Shaping a minibinder for a DUF1398 protein

The starting design is an 84-residue minibinder that sets two helices and its C-terminal loop against the target, a DUF1398 domain-containing protein from Dyadobacter.

Target: MEMIELTEELIESAEQRSAGLPYPQLVKNLKAIGVDNYEVKVKNRKRTYTSVNGDKLILAGDLPEFECAEAFKLEEVKAAIKRTQDGLTDYPTFLHEIGAAGIHTYVADLTGMKVIYQGPNSEYEYEEMIPEA

Starting design: QSIAELRAEVAEFRRLAEEFRARYDALTGEEEQNAIQAEVNAHYEALREKLMPAGTPEAEELMRRAKDILVEYFPELAYMPPPQ

Computed backbone of the complex, before any changes:
Amino acid sequence: MEMIELTEELIESAEQRSAGLPYPQLVKNLKAIGVDNYEVKVKNRKRTYTSVNGDKLILAGDLPEFECAEAFKLEEVKAAIKRTQDGLTDYPTFLHEIGAAGIHTYVADLTGMKVIYQGPNSEYEYEEMIPEA
Amino acid sequence: QSIAELRAEVAEFRRLAEEFRARYDALTGEEEQNAIQAEVNAHYEALREKLMPAGTPEAEELMRRAKDILVEYFPELAYMPPPQ
């Protein structure tokens, strides 16, 4: 599909169309409007959507800032992901937990169907696959 | 809301999930199947909203039970991506 310029309205529409459906449906809807990936800054939830053409939409951070740790603790990252997957943490708590474990950014790579959790300066990475529908 | 009431709600969620799965499997229309998934997810999220803030070991056990029920009957809904 040829890309039109990404807008906040297009992102919101894609999310609404997949409300209550499995995550792969959101992935499909975001890909349909040309999103290649989106990046989240852990410290404040600044979001950057990148289109397949390289165009970017940046949405300002909307959570209170906190300091992410510099030391990467892989087992703590995995535990935080498992806790939130188990429904035990809300999103701000999840962000604080991975930030305390050294994650500064995560990227949902929609073309590669994976989430990439990154330490400072992208020095460390941990990947999890996004299941297909 | 008491832990006993929440335990009963988790038990009811199992019963509902089983019934919704049977209805889902009997359907062939995508739109109708999506509506069932959305309804199951809404019940799960409503339960999660009650269980998660409590923060006690008892509530965490019930939350894991609710997640196990979701995985058993609707595994396609079980993956929670990082929010965007």

Binder helices 2 and 3 meet the target stretch from Q85 to D90, and helix 2 also reaches target L21 and P22. The binder's proline-rich tail runs past target Y23, Y91, Y106 and V115. All structures and binding changes here are a model's predictions, not measurements. Replacements are always in the binder, and each candidate is made from the best design so far.

1. R48D replaces a helix 2 arginine that hydrogen-bonds to the backbone of target G87 and T89. Predicted binding is greatly reduced. The binder cannot be placed reliably, probably because aspartate is short and cannot donate hydrogen bonds to backbone carbonyls.

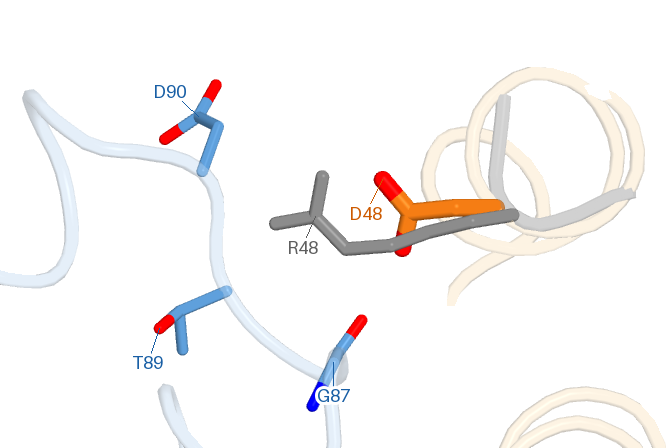
R48D overlaid on the earlier pose, with the old side chain gray, the new one orange, and target G87, T89 and D90 blue. These views use one predicted model apiece and draw its polar contacts as dashes; the description keeps to bonds found in a majority of the models.

2. R64K changes the helix 3 arginine that forms a salt bridge with target D86. The predicted effect is negative. Lysine keeps the charge but finds no lasting partner, suggesting that the bridge needs arginine's reach or its broad guanidinium group.

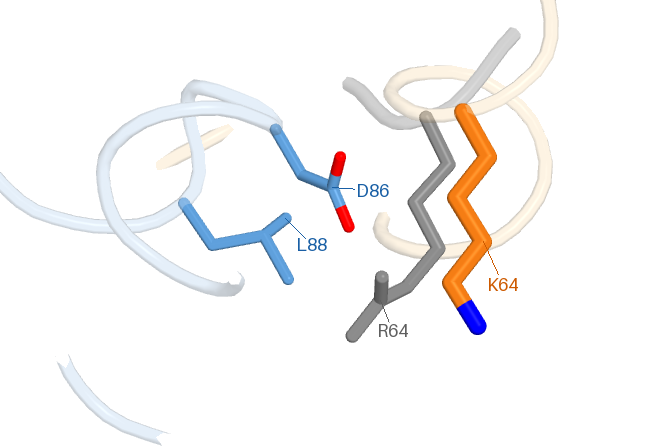
R64K beside target D86 and L88.

3. Q37R, R48H and R64S alter a helix 2 contact with target P22, the bonds to target G87 and T89, and the salt bridge. The set is computed to be highly unfavorable. No dependable pose emerges, plausibly because both original arginines are gone.

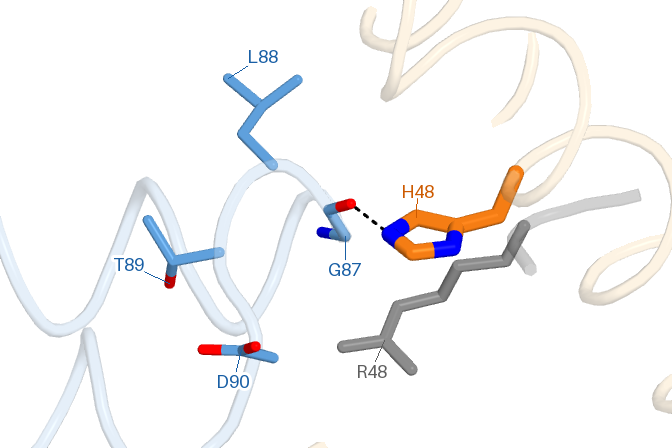
R48H with target G87 through D90.

4. N34Y and Q37H change helix 2 residues lying against target L21 and P22, while A78V changes a tail residue grazing target Q85. Together they are expected to reduce affinity sharply. The rings may crowd the surface, but the modelled complex is too uncertain to tell.

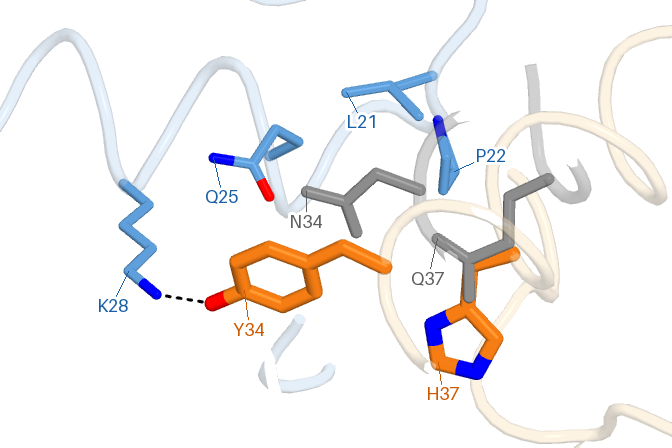
N34Y and Q37H near target L21, P22, Q25 and K28.

5. R48L, E60F and M80D replace the arginine at the target's G87 loop, a helix 3 neighbor of target L88, and a tail residue whose backbone bonds to target Q85. This is predicted to be very damaging. The binder has no settled position, and losing arginine's hydrogen bonds could be reason enough.

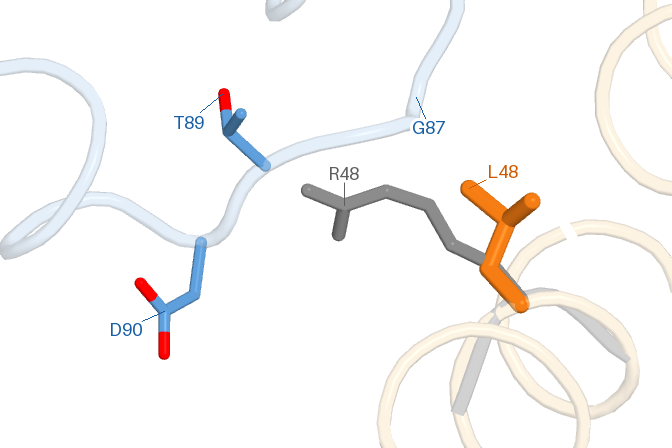
R48L overlaid on the earlier pose, by target G87, T89 and D90.

6. M52A trims a helix 2 methionine resting on target L88, T89 and D90; M80S and P81W change tail residues that meet target Q85 and Y23. The predicted effect is strongly negative. With no trustworthy structure, the three cannot be separated, though lost packing at position 52 is one possible cause.

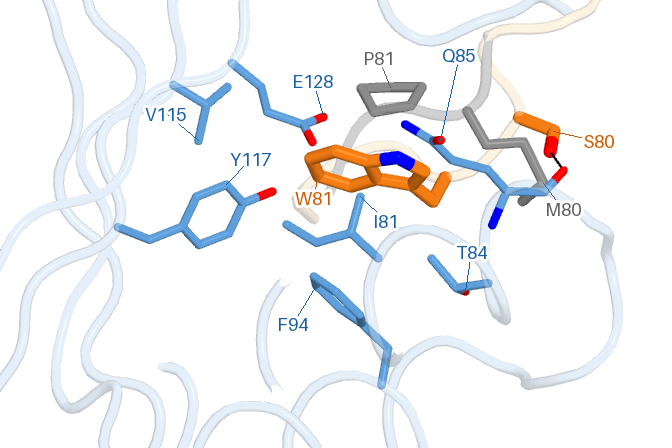
P81W and M80S among target T84, Q85, F94, V115 and Y117.

7. Y79E replaces the tail tyrosine nestled against target Y23, I130 and P131. Predicted binding is much reduced. Glutamate retains only target P131, and binder M80 loses its backbone bond to target Q85. A charged group probably suits this largely nonpolar patch poorly.

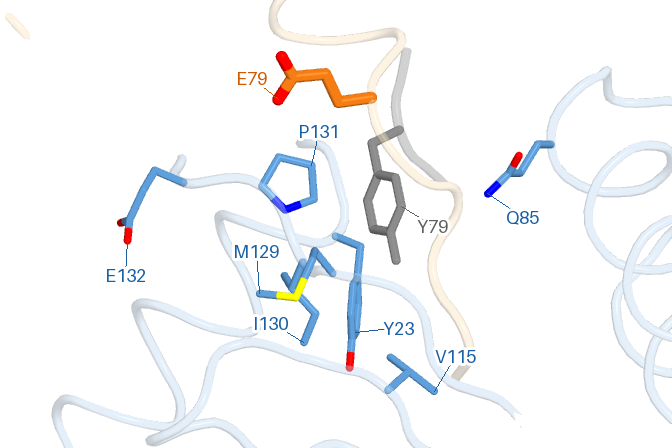
Y79E with target Y23, Q85, I130 and P131.

8. Y79H puts histidine in place of the same tyrosine. It is computed to be unfavorable, though less so than glutamate. Histidine touches target Y23 and P24 but leaves target I130 and P131, so a smaller ring seems to do only part of the job.

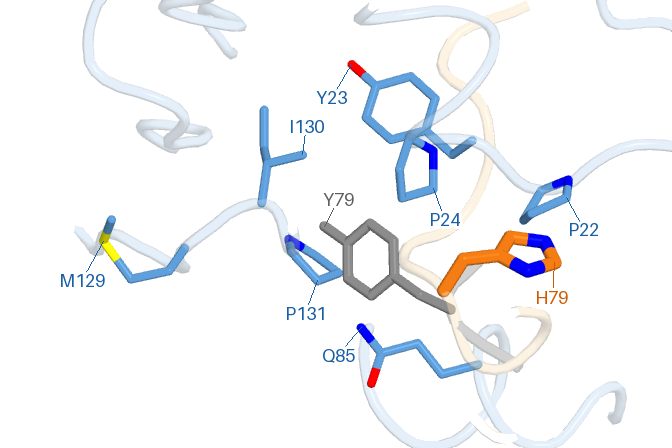
Y79H with target Y23, P24, I130 and P131.

9. R48A and R64P remove the arginines facing target G87 and D86, and Q84A removes the terminal side chain that hydrogen-bonds to target E15 and Y49. The combination is predicted to be severely damaging. No reliable arrangement is found; the lost polar groups probably matter, and proline may also distort helix 3.

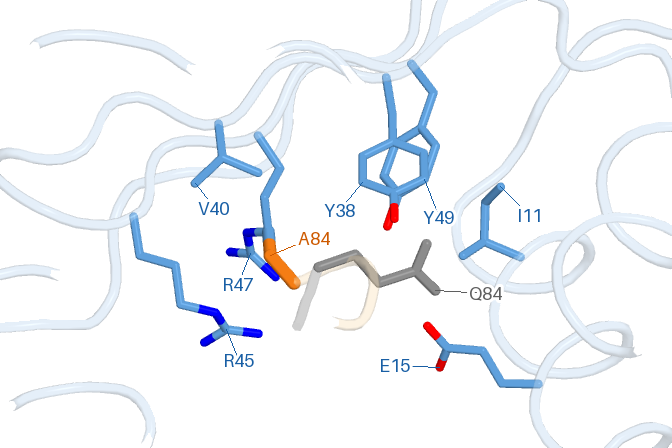
Q84A near target E15, Y38, R45 and Y49.

10. R48N and Q84N shorten two of those hydrogen-bonding residues, while M63Y enlarges a helix 3 contact with target G87 and L88. The predicted effect is negative and large. The pose is unresolved, but asparagine may be too short to reach the original partners.

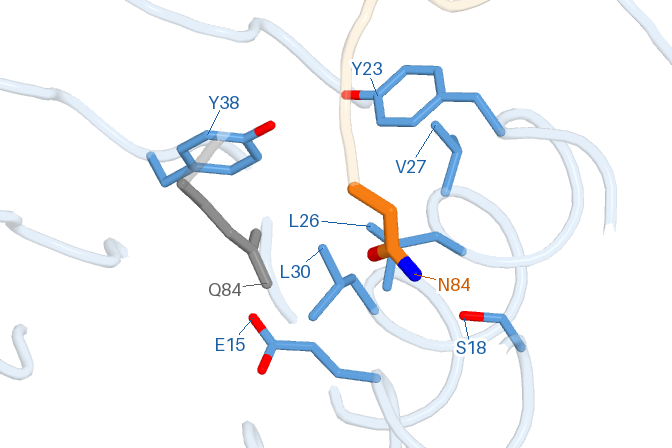
Q84N overlaid on the earlier pose, near target E15, Y23 and Y38.

11. R48N, M52T and Y79P change two residues on the target's G87 to D90 loop and the tyrosine against target Y23. They are expected to reduce affinity greatly. The model cannot position this binder with confidence, perhaps because helix and tail lose their holds together.

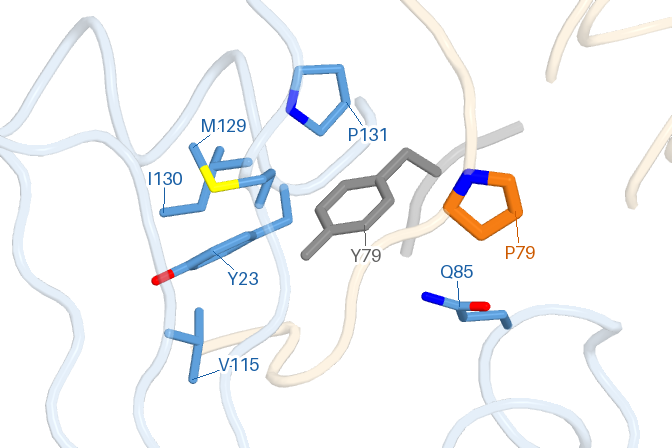
Y79P beside target Y23, I130 and P131.

12. N34W enlarges the asparagine touching target L21. Predicted binding is reduced. Tryptophan reaches target L21 and Q25, but binder Q37 leaves target P22, binder P82 leaves target V115, and binder P83 loses its backbone bond to target Y91. The bulk may shift how the whole binder sits.

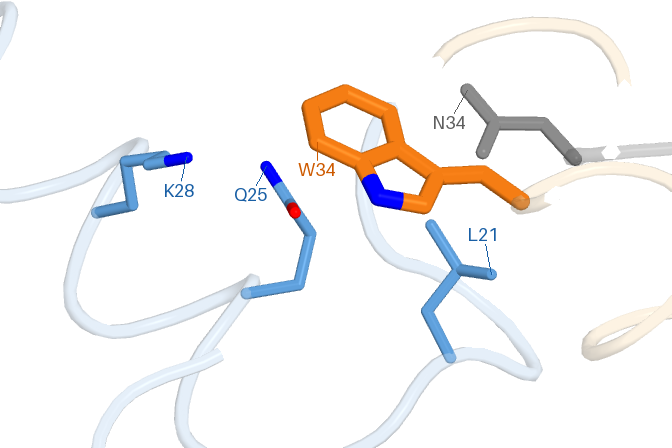
N34W with target L21, Q25 and K28.

13. R48L, now alone, replaces the arginine bonded to target G87 and T89. It is computed to be very unfavorable. Again there is no credible pose. Leucine favors helices and is uncharged, which points to the loss of arginine's long, positive, hydrogen-bonding side chain as the likely cause.

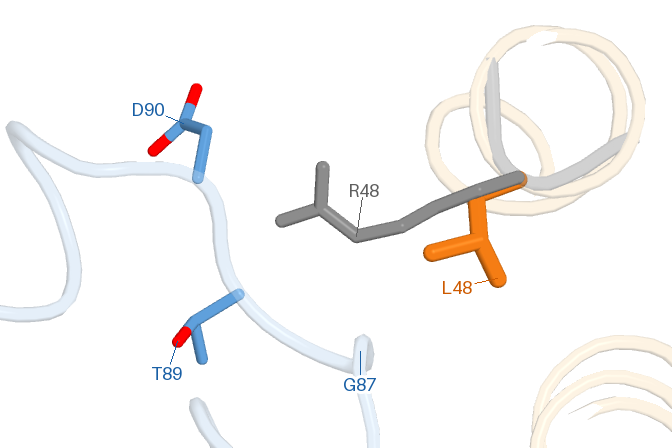
R48L superimposed on the earlier pose, with target G87, T89 and D90.

14. A38N changes a helix 2 residue skimming target G20, M52Q the methionine over target T89, and P83V a proline whose backbone bonds to target Y91 and Y106. Predicted binding is steeply reduced. The placement is too doubtful for contacts to explain this, although valine might loosen the tail.

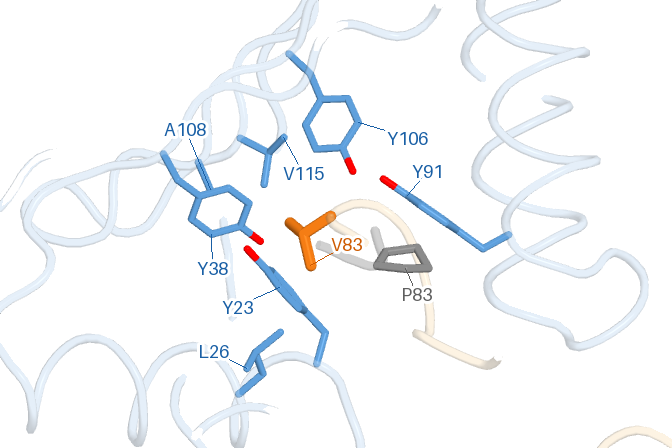
P83V among target Y23, Y91, Y106 and V115.

15. Y44F alters a helix 2 residue at the fringe of target D86 and G87; Y79A and P83K alter tail contacts with target Y23 and Y91. These are predicted to be highly damaging. No clear binding mode appears. Losing the ring at position 79 probably contributes, given the single replacements there.

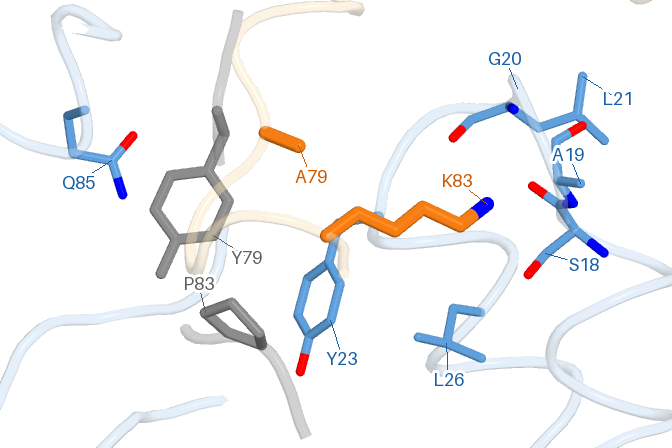
P83K and Y79A overlaid on the earlier pose, near target L21, Y23 and Q85.

16. P81W, by itself, replaces the tail proline lying against target Y23. Predicted binding is improved, and this becomes the best design so far. Tryptophan keeps target Y23 and adds target V115 and Y117, although binder M52 and E60 slip off target L88. The broad indole probably covers nonpolar surface beyond proline's reach. The same replacement was in candidate 6, a reminder that a combination can hide a useful change.

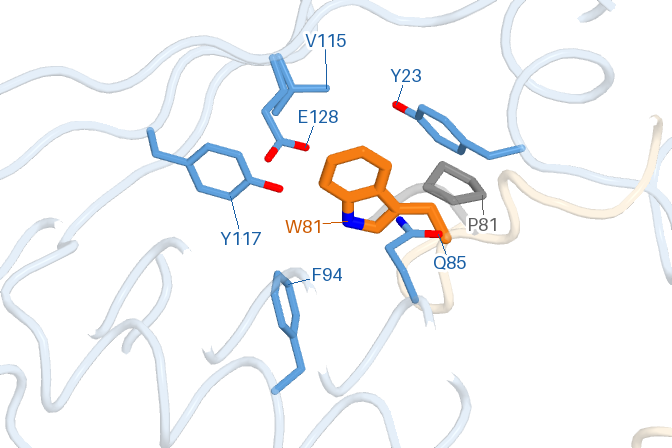
P81W with target Y23, F94, V115 and Y117.

17. With W81 carried forward, Q37M, L77M and M80S are added. At this stage Q37 only brushes target G20 to P22, L77 touches target P22, and M80 lies against target L21 and P22 while its backbone bonds to target Q85. The set is expected to enhance affinity, and it is kept. M37 settles on target L21 and P22, M77 stays on target P22, S80 makes only faint contact, and W81 gains target F94. Methionine may fit the nonpolar patch better than glutamine, and serine may leave the tryptophan room to settle, but none of the three is tested alone.

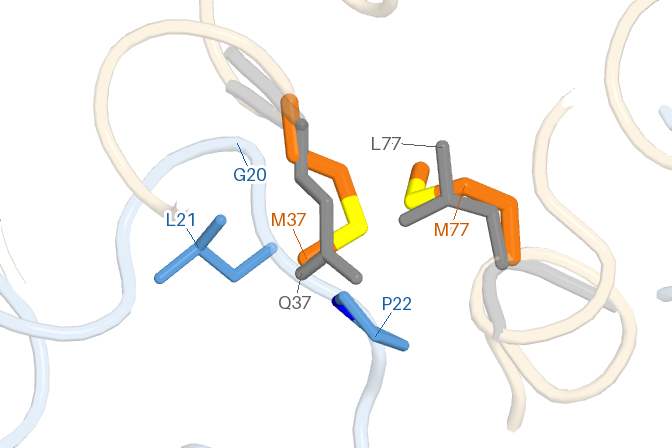
Q37M and L77M beside target G20, L21 and P22.

The best design overall is candidate 17, carrying Q37M, L77M, M80S and P81W. Its predicted binding is greatly improved over the start, and its interface is modelled with confidence.

Final design: QSIAELRAEVAEFRRLAEEFRARYDALTGEEEQNAIMAEVNAHYEALREKLMPAGTPEAEELMRRAKDILVEYFPEMAYSWPPQ

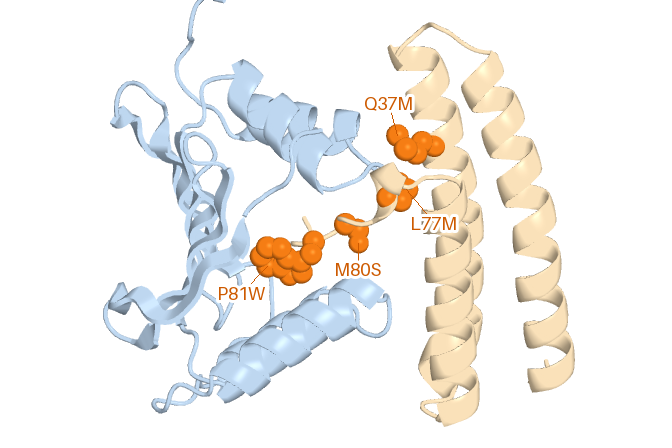
The final complex, with the target pale blue, the binder pale orange, and side chains that differ from the start as orange spheres.

On the helices, the predictions favor two binder arginines: R48 for the backbone of target G87 and T89, and R64 for target D86. Around them, binder K67 bonds to the backbone of target Q85, while M52 and M63 cover target T89 and L88. At target L21 and P22, the favored design keeps a small asparagine at binder position 34 and has flexible, nonpolar methionines at 37 and 77, introduced together with serine at 80.

In the tail, the predictions favor large aromatics: Y79 against target Y23, P24 and P131, and W81 against target T84, Q85, F94 and Y117. Binder P82, P83 and Q84 complete the interface, though their separate contributions are untested. The predictions argue against giving up R48, substituting even lysine for R64, placing an acid or a smaller ring at 79, or adding a bulky ring at 34.